Reading a helix and its neighbouring loop: mutations in a three-helix-face minibinder

The surface we cared about was mostly one long helix on the target, greasy along one stripe and edged with polar and charged side chains, with a loop rich in proline beside it. The target was a Peptidase S74 domain-containing protein from Bacillales, and the binder was a helical minibinder of 89 residues. All structures and all binding outcomes here came out of computation; nobody measured them.

Target sequence: MKKVGRKIYYDRVTGNVLVDTGERSGEVIETTQEGDFASYGALAERIPETVGVLHLEFGQYAADFTACNGYRVDIKGEEPILVFSYPNPSHTAEPVYQKPLTLQVAEQQRLIDELKLSLSDLQNKMKE

Starting binder sequence: DEFEKNFKNLEDFQKFVESIMQDLKKSDKEKFKKLAKIAKEQLELSEKYQELIKKAVEEGDLAKARKYMDEQYKENKKLYEKIEKILSQ

On the target, L101, I112, L115, L119 and L122 supplied much of the grease, while Q104, Q108, R110 and K116 offered polar or charged partners. The loop contributed Y86, P87, N88 and P89. The binder laid its helices along this surface. Each step below was compared with the reference, meaning the best design so far, and the starting binder was the first reference.

The first step was K54I. In the binder's third helix, K54 lay against the target's V105. The mutation was predicted to render the binder no more or less sticky toward the target, so the reference stayed. I54 still covered V105, though the binder's Q50 lost its contact with Q109. Perhaps the carbon chain of lysine was already doing the greasy work there.

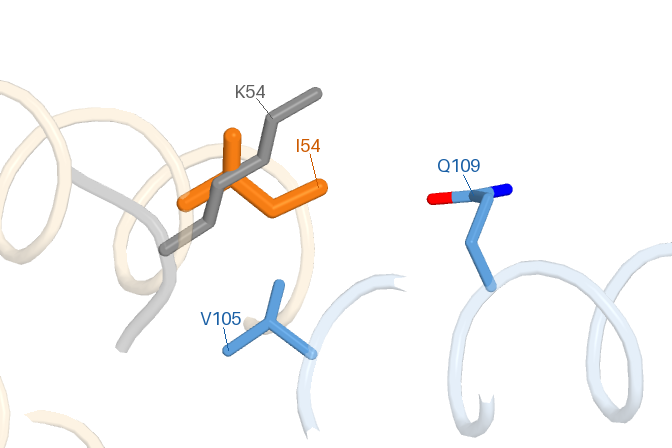
Close-up of K54I near the target's V105 and Q109, with the old side chain in gray, the new one in orange and target residues in blue. These views use one predicted model apiece and draw its polar contacts as dashes; a bond that most other predictions lack is treated as absent in the text.

Next came F3Y + N6D + L24E. F3 touched the target's L101 and Q104, N6 made only fleeting contact with Q108, and L24 sat against K125. Basically, the trio was predicted to push binding nowhere, and the reference was kept. Y3 moved to Q98, D6 held nothing steadily, and E24 hardly met K125 despite the opposite charges. Small gains and losses may have cancelled, but the three were not separated.

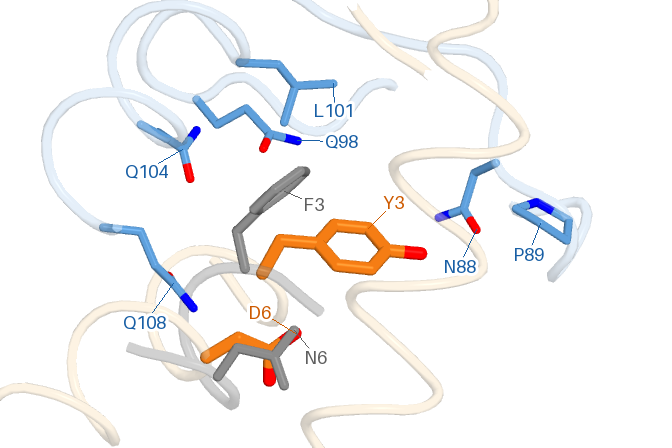
Close-up of F3Y and N6D near the target's N88, P89, Q98, L101, Q104 and Q108.

Then we had L10A + V17A + K33E. L10 covered Q108, L111 and I112 on the target, V17 covered L115 and L119, and K33 lay on M126. With these mutations included, the binder was predicted to underperform the reference, which stayed. The model did not settle on a reliable placement, so new contacts can't be read. Alanine offers less greasy surface, a likely part of the problem, though K33E changed too.

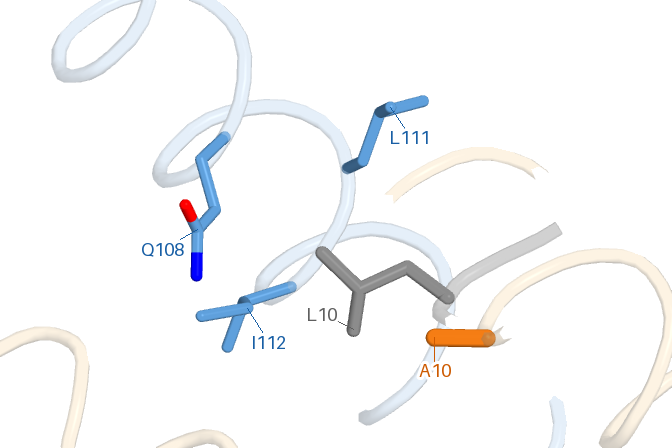
Close-up of L10A near the target's Q108, L111 and I112.

The following step was K40R + L43F + V57I, all in the third helix. K40 brushed L119 and Q123, L43 sat on K116 and L119, and V57 sat on L101. Together they were predicted to leave the binder less sticky toward the target, and the reference stood. Again the placement was unreliable. The larger side chains may have crowded the surface, but no single mutation can be blamed.

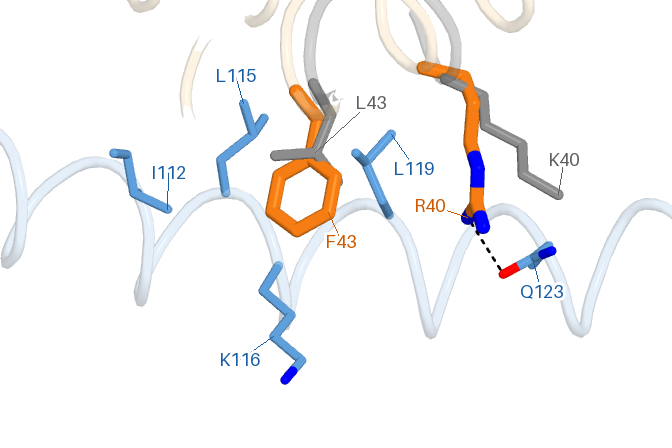
Close-up of L43F and K40R near the target's I112, L115, K116, L119 and Q123.

E47P was tried alone. E47, also in the third helix, rested on the target's K116 and formed a salt bridge with it. Basically, the mutation was predicted to push binding sharply downward, and it was dropped. No trustworthy placement emerged. Proline tends to disrupt a helix and carries no charge for K116, which plausibly accounts for so large a loss.

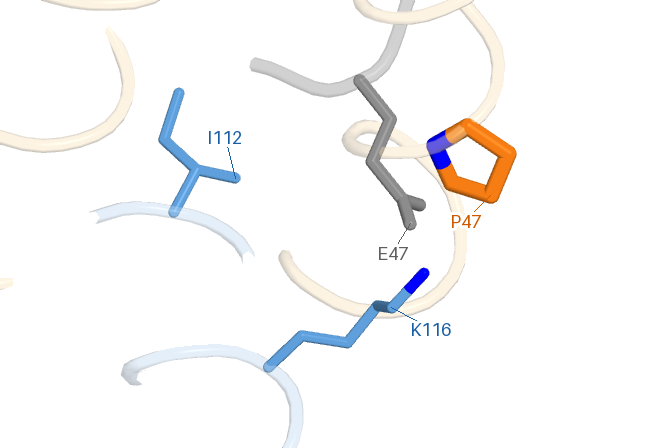
Close-up of E47P near the target's I112 and K116.

K33R returned to the end of the site, where K33 lay against the target's M126. With it included, the binder was predicted to track the reference closely, and the reference was unchanged. R33 kept the contact with M126. Both side chains are long and positively charged, so the similar result is unsurprising.

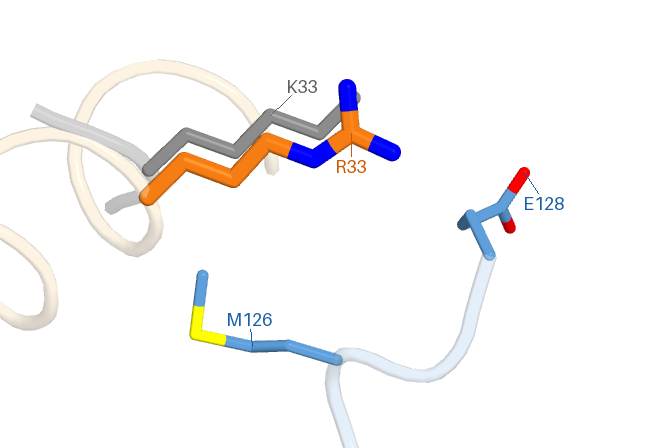
Close-up of K33R near the target's M126 and E128.

L62V moved to the fourth helix, where L62 touched the target's Y86. This mutation was predicted to render the binder much stickier toward the target, and V62 was carried forward into a new reference. V62 met both Y86 and L101. Elsewhere, F3 reached Q98, N6 hydrogen-bonded to Q108, and Q50 to Q109. The smaller side chain may simply have fitted better between the loop and the helix.

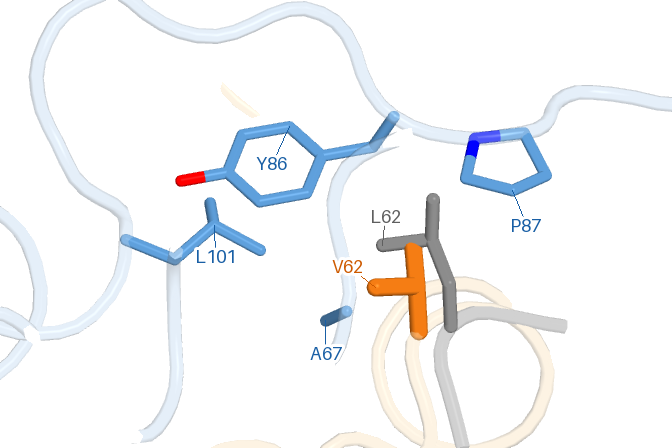
Close-up of L62V near the target's A67, Y86, P87 and L101.

V62M tested the same position again, starting from that valine on Y86 and L101. Basically, the mutation was predicted to push binding downward, so V62 stayed. M62 kept both contacts, while F3 shifted toward Q104, V105 and Q108, and V57 let go of V105. The contacts at 62 don't explain the drop; the extra length of methionine may have suited the spot less well.

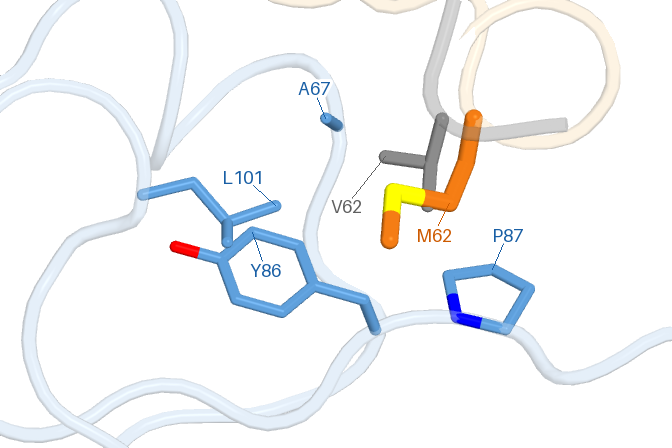
Close-up of V62M near the target's A67, Y86, P87 and L101.

E4D followed, in the first helix, where E4 had no steady contact with the target. With this mutation included, the binder was predicted to track the reference closely, and E4 was retained. D4 made no steady contact either. M21 picked up K125 and N6 lost its hydrogen bond to Q108. The swap kept the negative charge at a place away from the interface, so little change makes sense.

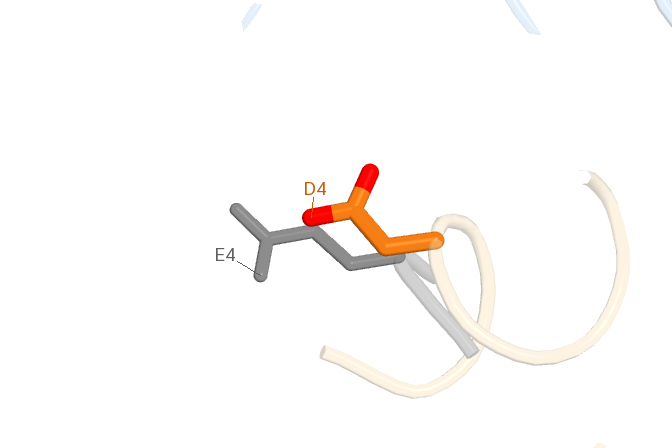
Close-up of E4D, with no target residue close enough to be drawn.

E4D then came back in company: E4D + A63I + R66Q. E4 and A63 held nothing steadily, whereas R66, in the fourth helix, hydrogen-bonded to the backbone of the target's P87 and lay on N88. The set was predicted to render the binder stickier toward the target, and all three mutations were carried forward. I63 now covered P89, and Q66 kept the P87 bond while adding one to Q98. The binder also shifted, bringing E11 and Q14 onto L111. Since E4D alone had done little, the gain probably lay with the other two, perhaps through the added greasy surface at 63, but they were not separated.

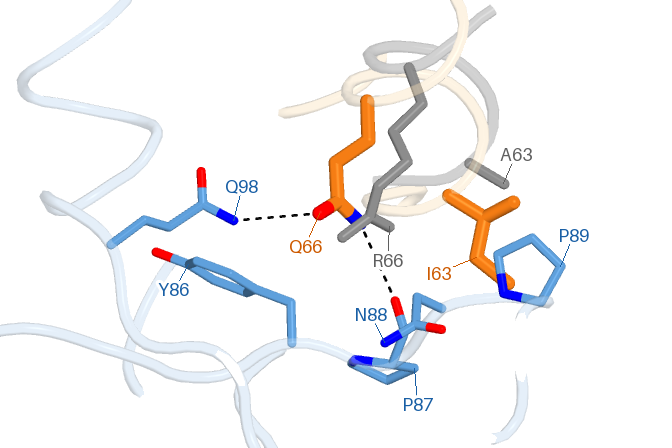
Close-up of R66Q and A63I near the target's Y86, P87, N88, P89 and Q98.

The next set was E18Q + K25L + Y49I. E18 touched and hydrogen-bonded to the target's S118, K25 hydrogen-bonded to the backbone of L122 and lay on K125, and Y49 only grazed Q108. Basically, this set was predicted to push binding downward, and none of it was kept. Q18 still touched S118 without the hydrogen bond, L25 moved to M126, and I49 held nothing. Lost polar contacts are a plausible cause, shared among three mutations.

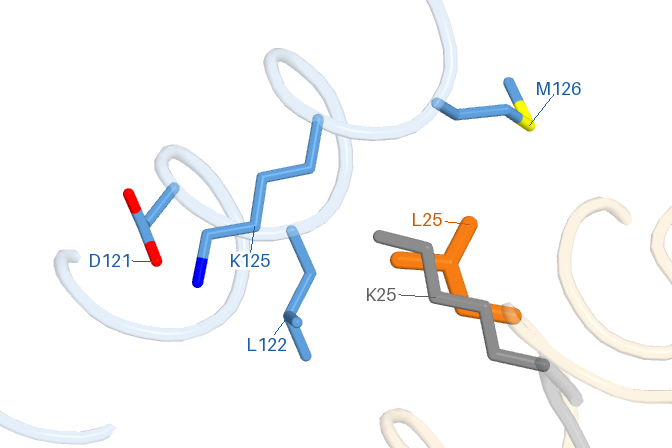
Close-up of K25L near the target's D121, L122, K125 and M126.

K33M + I53F + M69S came after that. K33 barely reached M126, I53 brushed V105 and Q108, and M69 sat on L101. With the three included, the binder was predicted to underperform the reference badly, and they were discarded. M33 and F53 gained firm contacts with M126 and V105, but S69 lost L101, and the binder shifted, costing Q14 its bond to the backbone of L111. Serine was probably too short to reach, though its share of the loss is unknown.

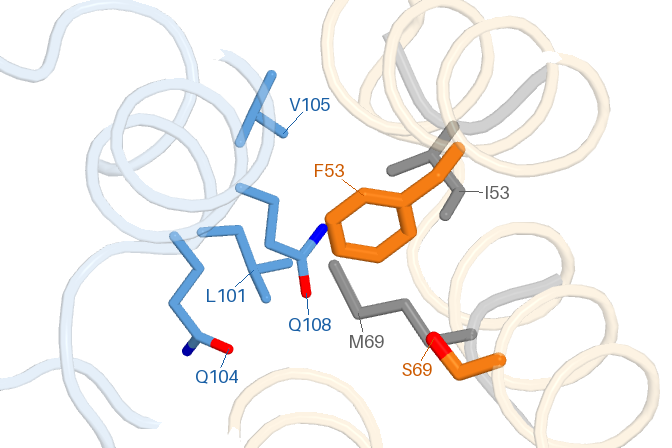
Close-up of I53F and M69S near the target's L101, Q104, V105 and Q108.

A36F was a single change in the third helix, at an alanine with no steady target contact. The mutation was predicted to render the binder less sticky toward the target, and A36 remained. This is instructive, because F36 touched L119, L122, Q123 and M126. Yet the binder shifted, and E11 and Q14 lost L111. The bulky ring may have bought its own contacts at the expense of others.

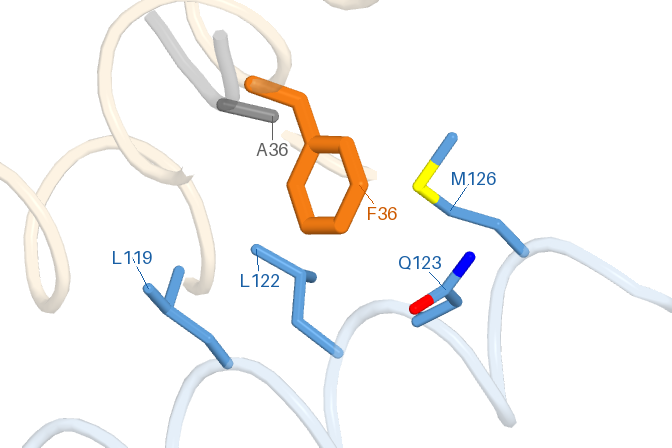
Close-up of A36F near the target's L119, L122, Q123 and M126.

Q50H went to the middle of the third helix. Q50 hydrogen-bonded to the backbone of V105 and to Q108 and Q109, and also lay on Q108 and I112. Basically, the mutation was predicted to push binding upward, and H50 was carried forward. H50 kept the bonds to Q108 and Q109, gave up the one to V105, and covered V105, Q108, Q109 and I112. A polar aromatic ring can serve both greasy and polar neighbours, which may be why it suited this mixed patch.

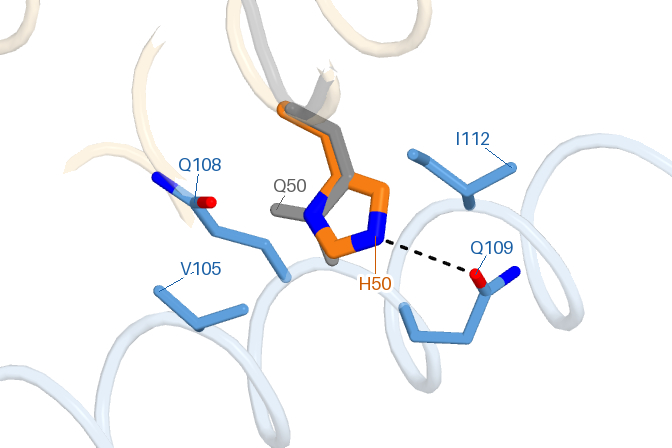
Close-up of Q50H near the target's V105, Q108, Q109 and I112.

Q14Y addressed the second helix, where Q14 hydrogen-bonded to the backbone of L111 and lay on L111 and L115. With this mutation included, the binder was predicted to underperform the reference by a wide margin, so Q14 stayed. Y14 touched E114 and L115 but lost L111, the binder shifted, and E11 lost its salt bridge with R110. Tyrosine was probably too bulky for the spot.

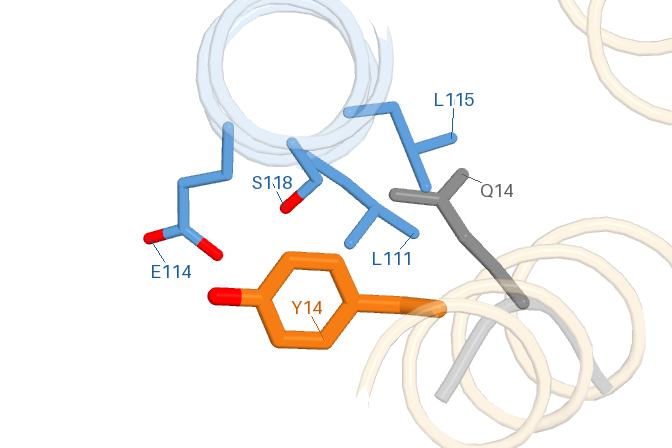
Close-up of Q14Y near the target's L111, E114, L115 and S118.

E47Y revisited the glutamate that touched I112 and held a salt bridge with K116. The mutation was predicted to render the binder far less sticky toward the target, and E47 was kept. Y47 still touched I112 and K116 and even hydrogen-bonded to D113. What it could not supply was a negative charge for K116, a likely reason for the loss, although E11 and Q14 also lost polar contacts.

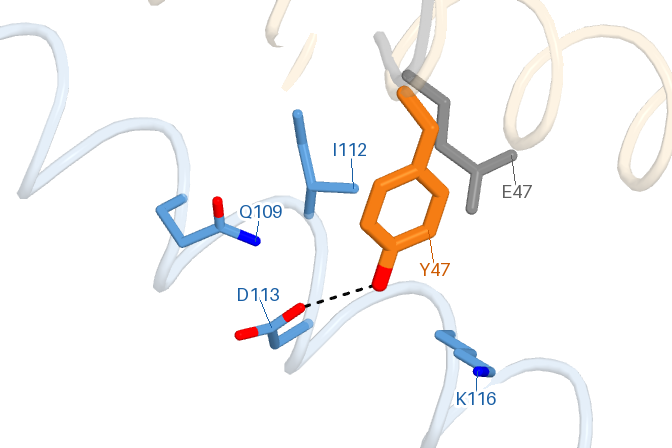
Close-up of E47Y near the target's Q109, I112, D113 and K116.

M21H + A39V + K40Y changed two helices at once. M21 covered L119 and L122, A39 covered L119, and K40 merely brushed L119 and Q123. Basically, the trio was predicted to push binding steeply downward, and it was set aside. H21 lost its target contacts, V39 kept L119, and Y40 gained L119 and Q123. The binder also shifted. Polar histidine may suit that greasy patch poorly, but the mutations were not isolated.

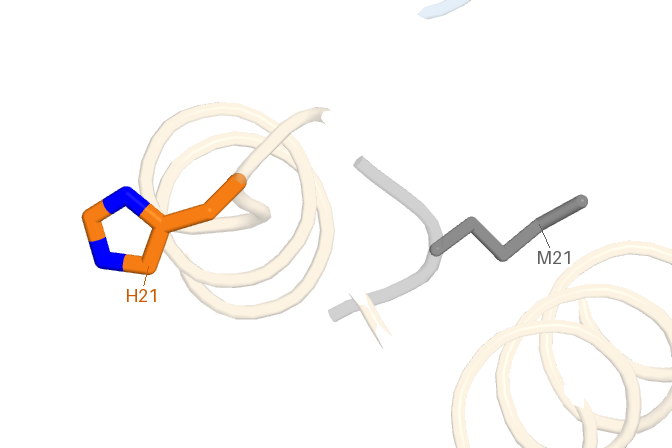
Close-up of M21H, the old binder laid onto the new pose, with no target residue close enough to be drawn.

H50S tested the histidine that touched V105, Q108, Q109 and I112 and hydrogen-bonded to the two glutamines. With the mutation included, the binder was predicted to underperform the reference, so H50 remained. S50 kept contact only with Q108, including a hydrogen bond from its own backbone. Serine is small, and probably left much of the patch uncovered.

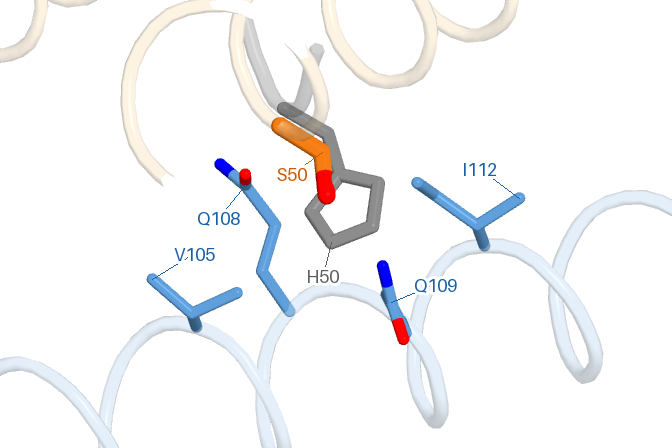
Close-up of H50S near the target's V105, Q108, Q109 and I112.

M69Q looked again at the fourth helix, where M69 lay on L101. The mutation was predicted to render the binder no more or less sticky toward the target, and M69 was kept. Q69 exchanged that greasy contact for a hydrogen bond to Q104, while V57 lost V105. One kind of contact may have paid for the other.

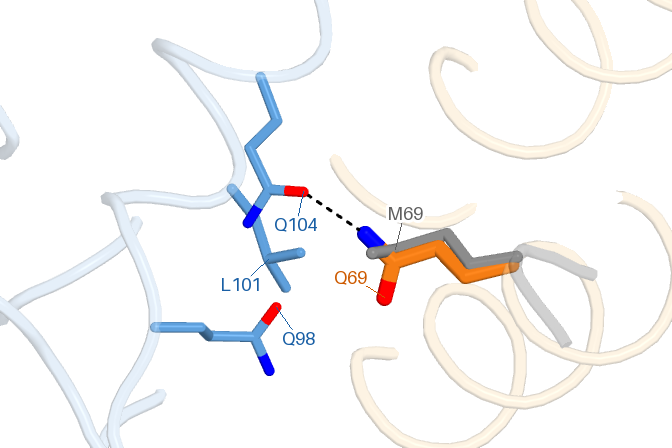
Close-up of M69Q near the target's Q98, L101 and Q104.

The best design overall was therefore the starting binder with E4D + Q50H + L62V + A63I + R66Q, predicted to bind far better than the start.

Final binder sequence: DEFDKNFKNLEDFQKFVESIMQDLKKSDKEKFKKLAKIAKEQLELSEKYHELIKKAVEEGDVIKAQKYMDEQYKENKKLYEKIEKILSQ

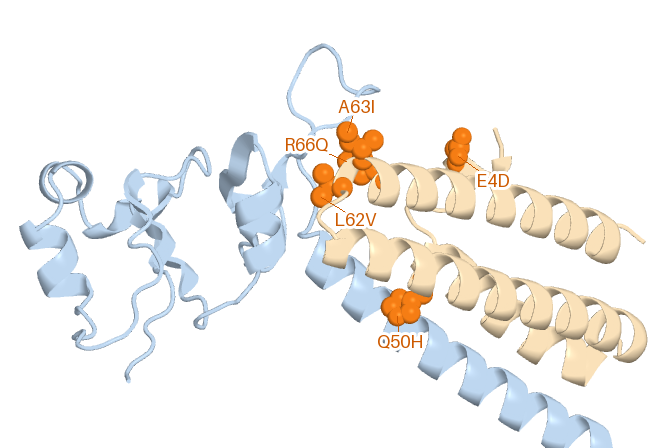
The whole final complex, with the target in pale blue, the binder in pale orange and the side chains that differ from the start as orange spheres.

So what does this target want from a binder? The predictions favor greasy side chains along the stripe of L101, L115, L119 and L122, where M21, L43, V57 and M69 sat, though those positions were mostly changed in groups. M69 also tolerated glutamine, so grease was not the only answer there. At 62, compact valine was favored over both leucine and methionine. At 50, histidine was favored over glutamine and serine, which points to a side chain with both reach and polarity. At 47, keep the negative charge facing K116; proline and tyrosine both fared far worse. At 14, glutamine holding the backbone of L111 was favored over tyrosine. Beside the loop, isoleucine at 63 and glutamine at 66 look promising as a pair, with their separate shares unknown. Positions 4, 33 and 54 accepted the gentle single changes tried. What to avoid, on these predictions, is bulk that shifts the whole binder, as at 14 and 36: new contacts around one side chain did not make up for losses elsewhere.